One glutamate gives this site its character: an acidic side chain on a strand of the target, open to a partner that can answer its charge. The target is the endoribonuclease YbeY from a Planctomycetota bacterium, and the binder is a minibinder of 65 residues. All the structures and outcomes below were computed with a structure prediction model; none was measured.

Target sequence: MIVEIANLQKHHKIKNSIITRAAKEVLGKKFNDAKLSIAFVDNKEIKKLNNRYFNVNEVTDVIAFPLNNRKSALNGEIVVSVETAVDTAIKENIDVEAEIILYVVHGLLHLLGYRDGDRNDARIMHEKESNILKALGYNVPTVEDGFQ

Starting binder sequence: MSVYERIKKILKAIIEEDSAEHLIIRFALQNMSEEEKEKILEENPNPEALKEALRERLRELNEEQ

Predicted structure:
């Protein structure tokens, strides 16, 4: 597994070891030959990408770019707005590092083919994100859903 | 013209300015000395080879940190 990390922002420190652990946790041994590039940017940079690629002139939290569609040889790029993660974490009173890792995990799950366009897909993806963050040692949303 | 601007001009033909790949290359260049940039350019005059050499340098930088 190759993980290339580019930190192009100053809103929060990025620990390369944690990013690599997150990629290993999401992809596991099945995708041990994956090639990933993960860039950490501000809102200005991610807005440019969102506009260029999706014709949406708005800030977003994370964008994933699959570089091939073969499930056995995963190549992809992920761009994370750390500025959005910091703003969201402050607003929601949660751990900034956990929010950054959530965006990384979210992007990785999209590269694996997870979707969030409908309610059932979104629920499955959210549960997987939560389990991965817990395995990484983050105490991110502990509100148990009372519904069965 | 600075070495940075010379590298950027060479890579403009194969890397779009507002791309995810552009961000990766920009990070690598920002973390190289002028001497390192001159050496990598001299050793890799082909644009695709230069791009791959810069990505390899990025991976080295990631392991140092």
């Amino acid at each position: 597994m190759i993980v290339e990390i580019a930190n192009l922002q100053k809103h929060h420190k990025i620990k390369n070891s944690i990013i690599t652990r997150a990629a290993k946790e999401v992809l596991g041994k099945k995708f041990n030959d994956a090639k990933l590039s993960i860039a950490f940017v501000d809102n200005k940079e991610i807005k440019k990408l969102n506009n260029r690629y999706f014709n949406v002139n708005e800030v977003t939290d994370v964008i994933a770019f699959p570089l091939n569609n073969r499930k056995s040889a995963l190549n992809g790029e992920i761009v994370v707005s750390v500025e959005t993660a910091v703003d969201t974490a402050i607003k929601e009173n949660i751990d900034v590092e956990a929010e950054i890792i959530l965006y990384v995990v979210h992007g990785l799950l999209h590269l694996l083919g997870y979707r969030d366009g409908d309610r059932n897909d979104a629920r499955i993806m959210h549960e997987k994100e939560s389990n991965i963050l817990k395995a990484l040692g983050y105490n991110v949303p502990t509100v148990e859903d009372g519904f069965q | 013209m600075s070495v940075y601007e010379r590298i950027k001009k060479i890579l403009k033909a194969i890397i779009e300015e507002d791309s995810a790949e552009h961000l990766i290359i920009r990070f690598a260049l920002q973390n190289m000395s002028e001497e390192e940039k001159e050496k990598i350019l001299e050793e890799n005059p082909n644009p695709e080879a230069l791009k791959e050499a810069l990505r390899e340098r990025l991976r080295e930088l990631n392991e140092e940190q």

That glutamate is target Glu4. In the starting model, two arginines on the binder's fourth helix, Arg55 and Arg59, formed salt bridges with it, while Asn62 held the neighboring strand residue, Ile5. The binder's second helix lay over a more apolar patch, with Leu23 against target Leu8, Ala39, Val41 and Val79. Before that helix, a loop carried Glu16, paired with target Arg52. Each round below tested a change against the incumbent, the best design so far. Try predicting each outcome from the chemistry before reading on.

## Round 1: position 24

The substitution was Ile24 to Leu, on the binder's second helix. Ile24 packed against target Ser37. The variant ranked level with the incumbent in silico, so the starting design stayed. Leu24 still packed on Ser37, though nearby Ala20 lost its contact with target Phe65. The two side chains are equally apolar and similar in size, which probably explains the tie.

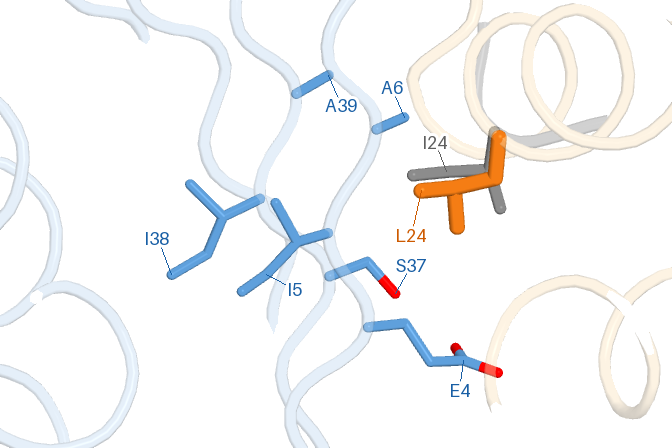
Ile24 to Leu, with the old side chain in gray, the new one in orange and target residues including Glu4, Ala6 and Ser37 in blue. Throughout, dashed lines are the polar contacts of just the one model drawn; the discussion ignores those that don't recur across predictions.

## Round 2: position 62

Next came Asn62 to Ser, on the fourth helix. The Asn62 side chain hydrogen-bonded to the backbone of target Ile5 and packed on that residue, while its own backbone hydrogen-bonded to target Asn16. The outcome was a large predicted loss, and the incumbent stayed. The model found no reliable placement for the variant. Serine is polar too, but shorter, and probably could not replace asparagine's reach.

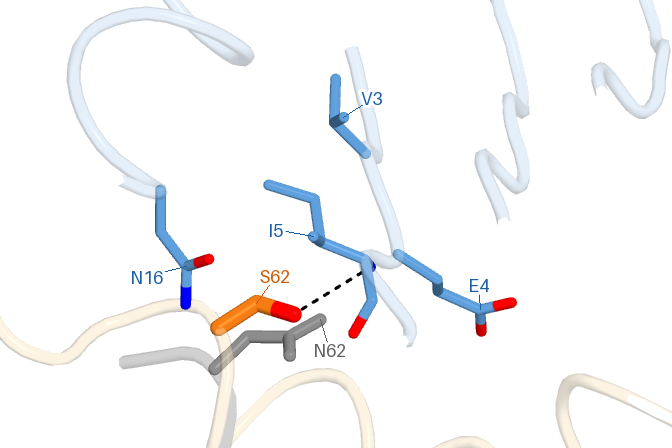
Asn62 to Ser, shown with target Val3, Glu4, Ile5 and Asn16.

## Round 3: position 59

Arg59 to Glu reversed a charge on the fourth helix. Arg59 packed on target Glu4 and formed a salt bridge with it. The variant underperformed in silico by a wide margin, leaving the incumbent in place, and its predicted pose could not be trusted. A likely reason is repulsion, since the substitution set one acid facing another.

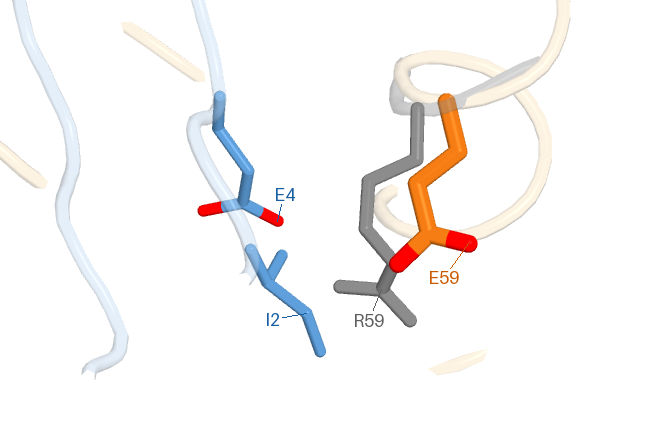
Arg59 to Glu, shown with target Ile2 and Glu4.

## Round 4: position 24 again

Ile24 to Val trimmed the side chain that packed on target Ser37. In silico it neither outperformed nor underperformed the incumbent, which was kept. Val24 now packed on target Ala6 instead, and Leu23 lost its contact with target Val41. As in the first round, one modest apolar side chain seemed able to stand in for another.

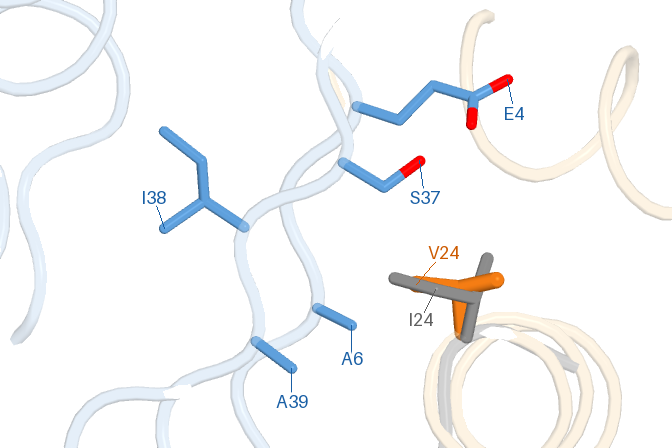
Ile24 to Val, shown with target Glu4, Ala6, Ser37, Ile38 and Ala39.

## Round 5: position 21

Glu21 to Tyr placed an aromatic ring on the second helix, where Glu21 only grazed target Glu77. It brought a predicted loss, and the incumbent stayed. Tyr21 touched Glu77 just as lightly, but contacts elsewhere disappeared: Glu16 with target Arg52, Leu23 with Val41, and the Arg55 hydrogen bond to Ser37. The larger side chain may have shifted the binder slightly.

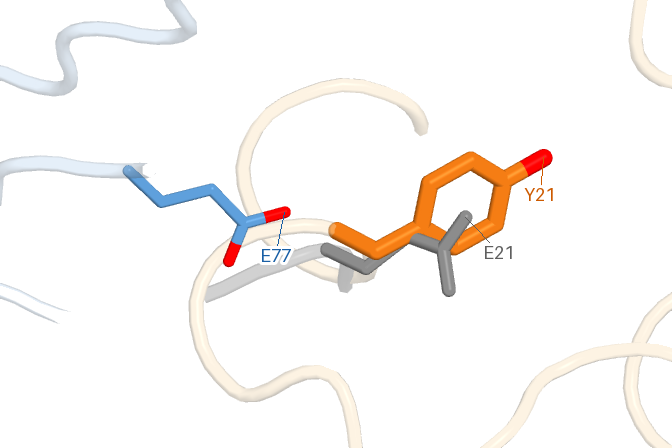
Glu21 to Tyr, shown with target Glu77.

## Round 6: position 20

Ala20 to Val enlarged a small side chain at the start of the second helix, where Ala20 packed on target Phe65 and Glu77. The variant outperformed the incumbent in silico and replaced it. Val20 touched the same two residues, while Leu23 gave up Val41 and Val79. Added apolar bulk beside the aromatic Phe65 is a plausible source of the gain.

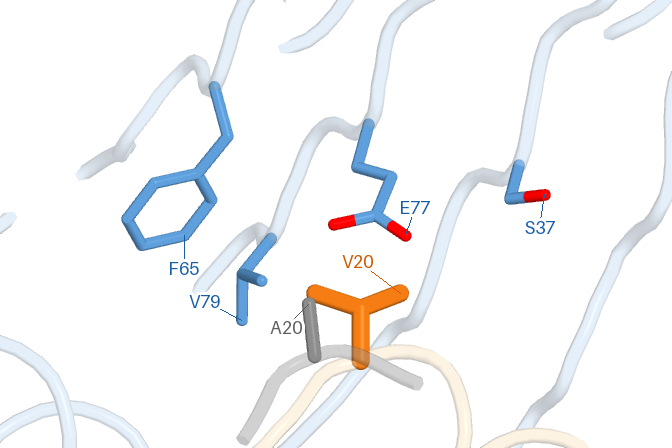
Ala20 to Val, shown with target Ser37, Phe65, Glu77 and Val79.

## Round 7: position 62 again

Asn62 to Leu, now tested alongside Val20, swapped an amide for a purely apolar side chain. Asn62 still held the Ile5 backbone through its side chain and Asn16 through its own backbone. A large predicted loss followed, so the incumbent stayed. No dependable pose emerged. Leucine is about as large as asparagine but cannot hydrogen-bond through its side chain, so polarity as well as size appears to matter here.

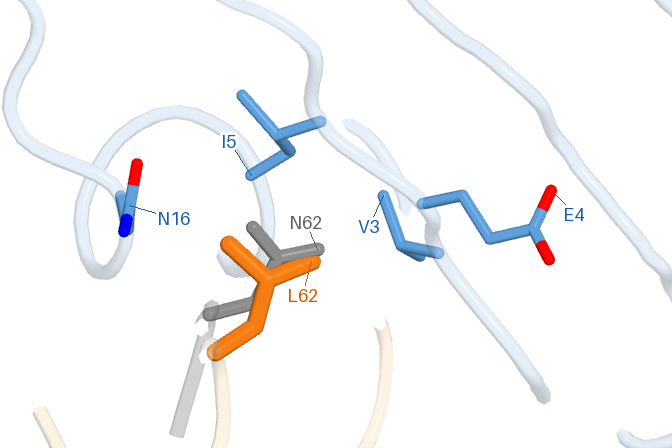
Asn62 to Leu, shown with target Val3, Glu4, Ile5 and Asn16.

## Round 8: position 55

Arg55 to Tyr removed a positive charge from the fourth helix. Arg55 made a salt bridge with target Glu4 and a hydrogen bond to Ser37. The variant fell far below the incumbent in silico and was dropped, with its placement on the target left uncertain. Tyrosine can hydrogen-bond but carries no positive charge to offer Glu4, which probably accounts for much of the loss.

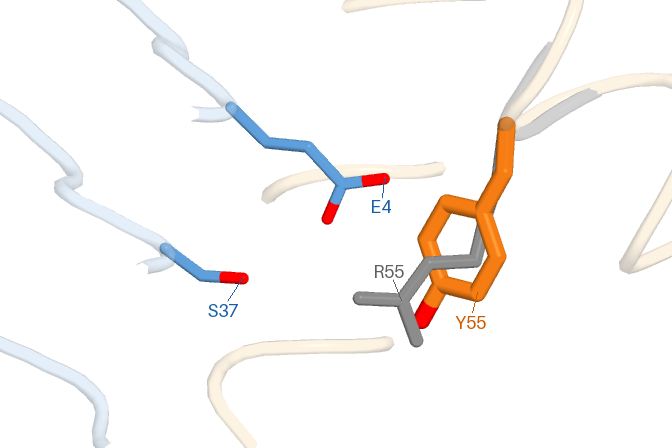
Arg55 to Tyr, with the variant laid onto the earlier design's pose, near target Glu4 and Ser37.

## Round 9: position 20 again

Val20 to Tyr tried a much larger side chain where valine packed on target Phe65 and Glu77. This was a predicted loss, and Val20 remained. Tyr20 gained hydrogen bonds to Ser37 and to the backbone of Ser37, Ile38 and Ala39, but no longer packed on Phe65. Leu23 also lost Ala39, and Ile24 lost Ser37. The ring was probably too big for its neighbors to keep their places.

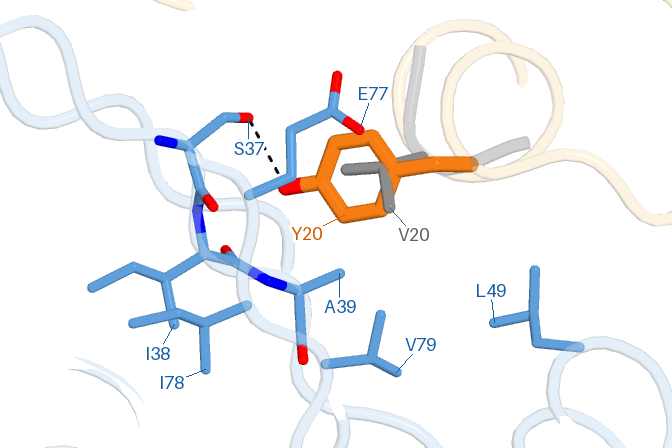
Val20 to Tyr, shown with target residues including Ser37, Ala39, Leu49, Glu77 and Val79.

## Round 10: position 24 with Val20 present

Ile24 to Leu returned, this time in the incumbent carrying Val20. Ile24 again packed on target Ser37. Now the substitution gave a predicted gain, and Leu24 was carried forward. It touched Ser37 as before, and no other contact changed. The contacts do not explain why it helped here after drawing level beside Ala20; the different neighbor at position 20 may matter.

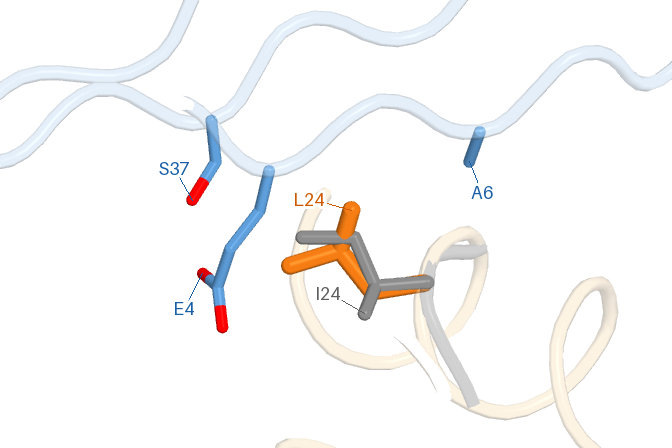
Ile24 to Leu, shown with target Glu4, Ala6 and Ser37.

## Round 11: position 27

Phe27 to Glu put a charge on the second helix in place of an aromatic ring that packed on target Ala6, Asn7 and Leu8. In silico the two designs were about equal, and the incumbent stayed. Glu27 kept Ala6 and Asn7 but not Leu8. Arg55 and Arg59 moved close to the like-charged target Lys35, and Leu58 lost Glu4. These contacts give no clear reason for the tie.

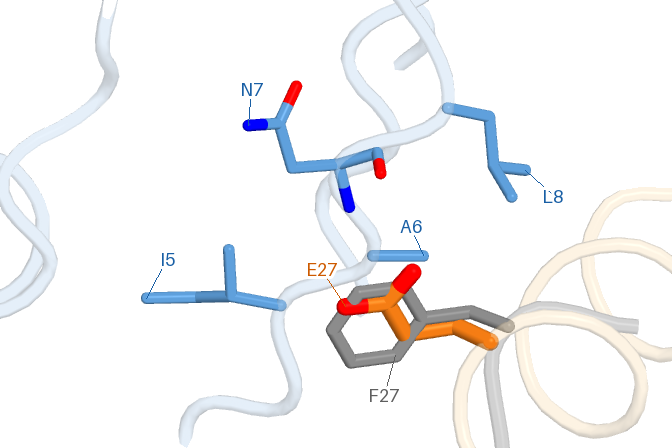
Phe27 to Glu, shown with target Ile5, Ala6, Asn7 and Leu8.

## Round 12: position 21 again

Glu21 to Ser shortened the side chain that grazed target Glu77 and removed its charge. The variant underperformed in silico, so Glu21 stayed. Ser21 brushed Glu77 just as faintly, and Arg26 even gained packing on target Leu8. Nothing in the contacts accounts for the loss.

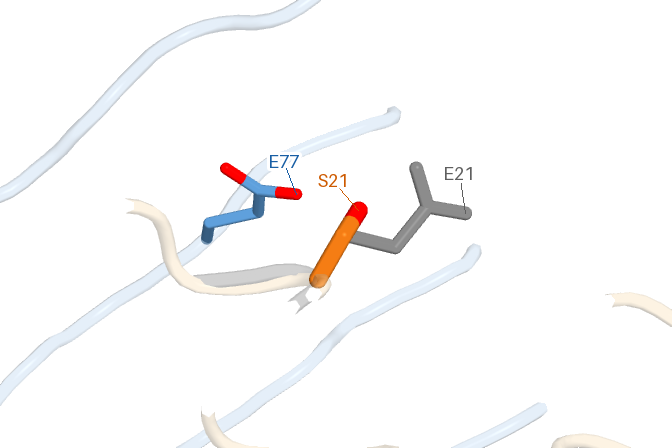
Glu21 to Ser, shown with target Glu77.

## Round 13: position 30

Gln30 to Lys added a positive charge late in the second helix, where Gln30 made only slight contact with target Leu8. The outcome was a draw in silico, and the incumbent stayed. Lys30 had no lasting contact with the target, while Arg26 packed on Leu8. A side chain this far out on the margin probably has little influence.

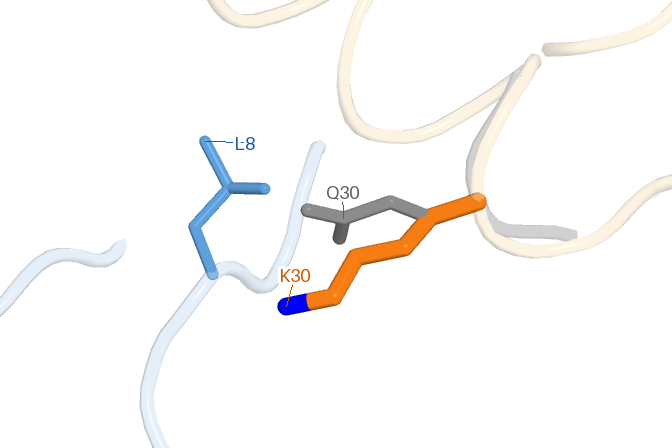
Gln30 to Lys, shown with target Leu8.

## Round 14: positions 19 and 26

Two substitutions came together: Ser19 to Leu in the loop, and Arg26 to Asn on the second helix. Ser19 lightly touched target Leu49 and Tyr53, while Arg26 formed a salt bridge with Glu45. The pair suffered a large predicted loss, and the incumbent stayed. The model gave no firm pose. Losing the positive charge opposite Glu45 may have contributed, but the two changes were not separated.

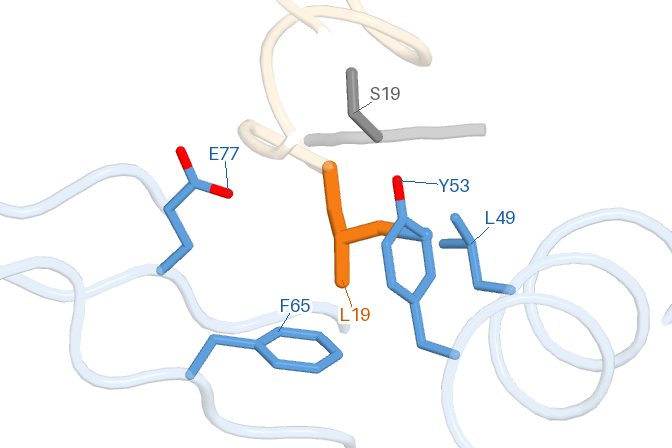
Ser19 to Leu, shown with target Leu49, Tyr53, Phe65 and Glu77.

## Round 15: positions 18 and 19

Asp18 to Glu and Ser19 to Gln altered neighboring loop residues. Asp18 packed on target Arg52 and hydrogen-bonded to Tyr53 through its backbone, but sat near the like-charged Glu45; Ser19 barely met Leu49 and Tyr53. Together they fell far behind the incumbent in silico, and it was kept. Glu18 now lay near another acid, Glu77. Gln19 packed on Tyr53 and Phe65, with a backbone hydrogen bond to Glu77, but Glu16 lost its salt bridge with Arg52. That lost charge pairing may be part of the cause.

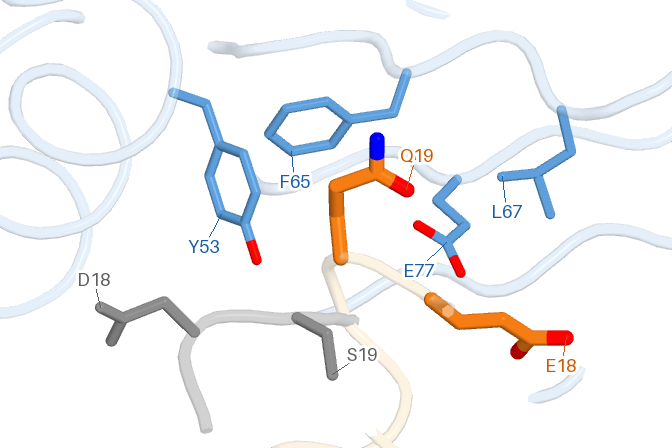
Asp18 to Glu and Ser19 to Gln, with the old binder laid onto the new pose, near target Tyr53, Phe65, Leu67 and Glu77.

## Round 16: positions 21 and 58

Glu21 to Ile was paired with Leu58 to Phe, on the second and fourth helices. Glu21 skimmed target Glu77, and Leu58 packed on Glu4. The result was a large predicted loss, with no credible pose, and the incumbent stayed. Position 21 had already fared poorly with Tyr and Ser, but the share due to Phe58 is unknown.

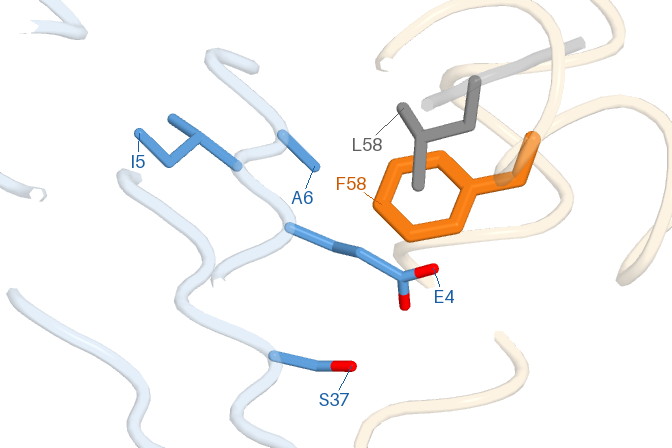
Leu58 to Phe, shown with target Glu4, Ile5, Ala6 and Ser37.

## Round 17: position 16

Glu16 to Asp shortened an acid in the loop while keeping its charge. Glu16 formed a salt bridge with target Arg52 and a hydrogen bond to Tyr53. In silico, the variant matched the incumbent without displacing it. Asp16 kept the salt bridge but not the hydrogen bond, which suggests that the charge matters more here than the exact length.

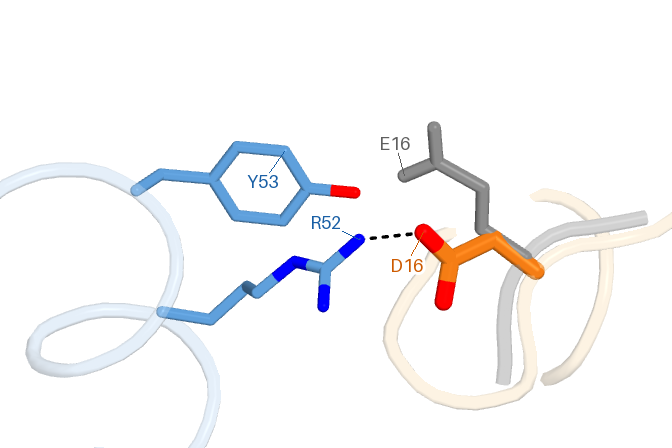
Glu16 to Asp, shown with target Arg52 and Tyr53.

## Round 18: positions 18 and 26

Asp18 to Met was combined with Arg26 to Phe. Asp18 packed on target Arg52 close to the like-charged Glu45, and Arg26 made a salt bridge with Glu45. The pair underperformed badly in silico, and the incumbent stayed. Met18 packed on Lys48 and Arg52 and kept the backbone hydrogen bond to Tyr53. Phe26 packed on Leu8 but could not pair with Glu45, a possible reason for the loss, though neither change was tested alone.

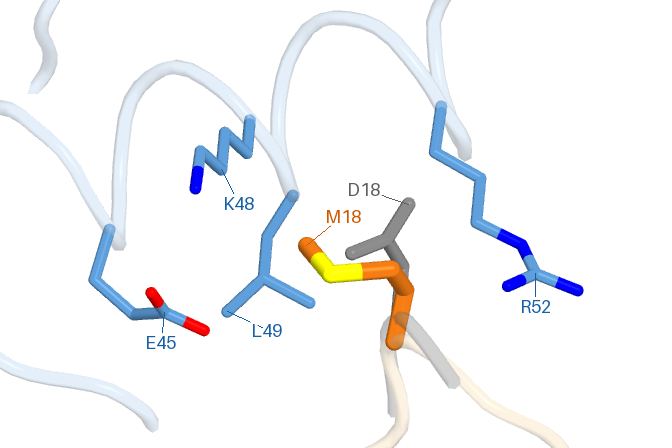
Asp18 to Met, shown with target Glu45, Lys48, Leu49 and Arg52.

## Round 19: positions 13 and 18

Ala13 to Glu, on the first helix, accompanied Asp18 to Ile in the loop. Ala13 had no steady contact with the target; Asp18 had the contacts just described. The pair outperformed the incumbent in silico and took its place. Glu13 also stayed clear of the target, while Ile18 packed on Lys48, Leu49 and Arg52 and kept the backbone hydrogen bond to Tyr53. Removing an acid from beside Glu45 may have helped, but Glu13's share is unknown.

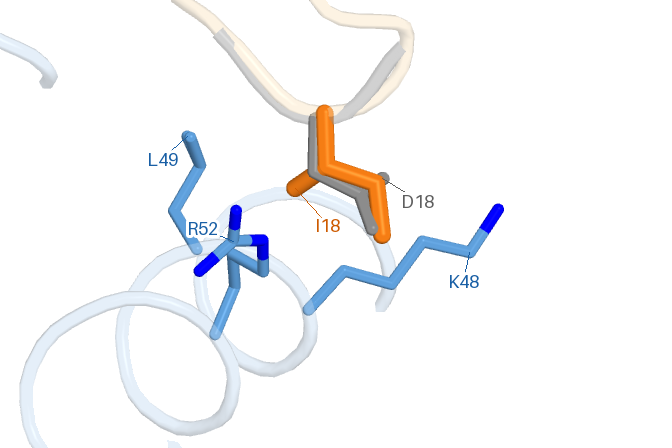
Asp18 to Ile, shown with target Lys48, Leu49 and Arg52.

## The final design

The last incumbent was the best overall, carrying Glu13, Ile18, Val20 and Leu24. It far outperformed the starting design in silico, with a confidently predicted interface.

Final binder sequence: MSVYERIKKILKEIIEEISVEHLLIRFALQNMSEEEKEKILEENPNPEALKEALRERLRELNEEQ

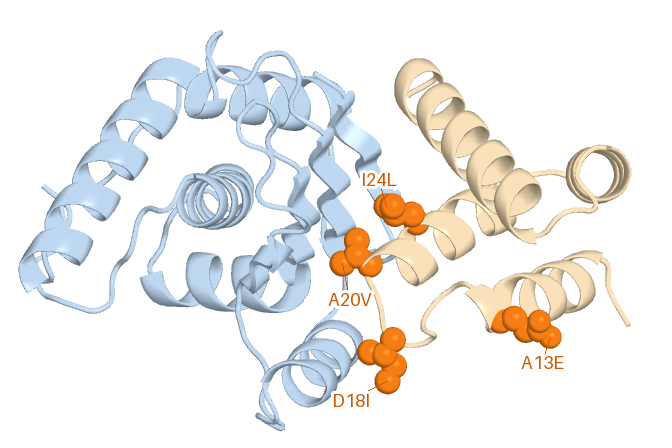
The whole final complex, with the target in pale blue, the binder in pale orange and the side chains that differ from the start as orange spheres.

## What this target wants from a binder

The predictions favor positive charge opposite target Glu4: keep arginine at binder positions 55 and 59, and avoid Tyr at the first or an acid at the second. At position 62 they favor asparagine, whose side chain reaches the Ile5 backbone; both Ser and Leu brought large predicted losses.

Over the apolar patch, position 20 favors a mid-sized apolar side chain: Val outranked both the smaller Ala and the bulkier Tyr. Position 24 accepts Ile, Val or Leu beside Ala20, with Leu preferred once Val20 is present. Glu21 is best left alone, although its contacts do not show why.

Around target Glu45 and Arg52, charge should be matched. An acid at position 16 suits Arg52, whether Glu or Asp. Arg26 pairs with Glu45, and both designs that lost it did far worse, but each carried a second change. Ile18 looks favorable beside Lys48, Leu49 and Arg52, with the caveat that it arrived together with Glu13. Positions 27 and 30 tolerated the changes tried, so they offer room to vary.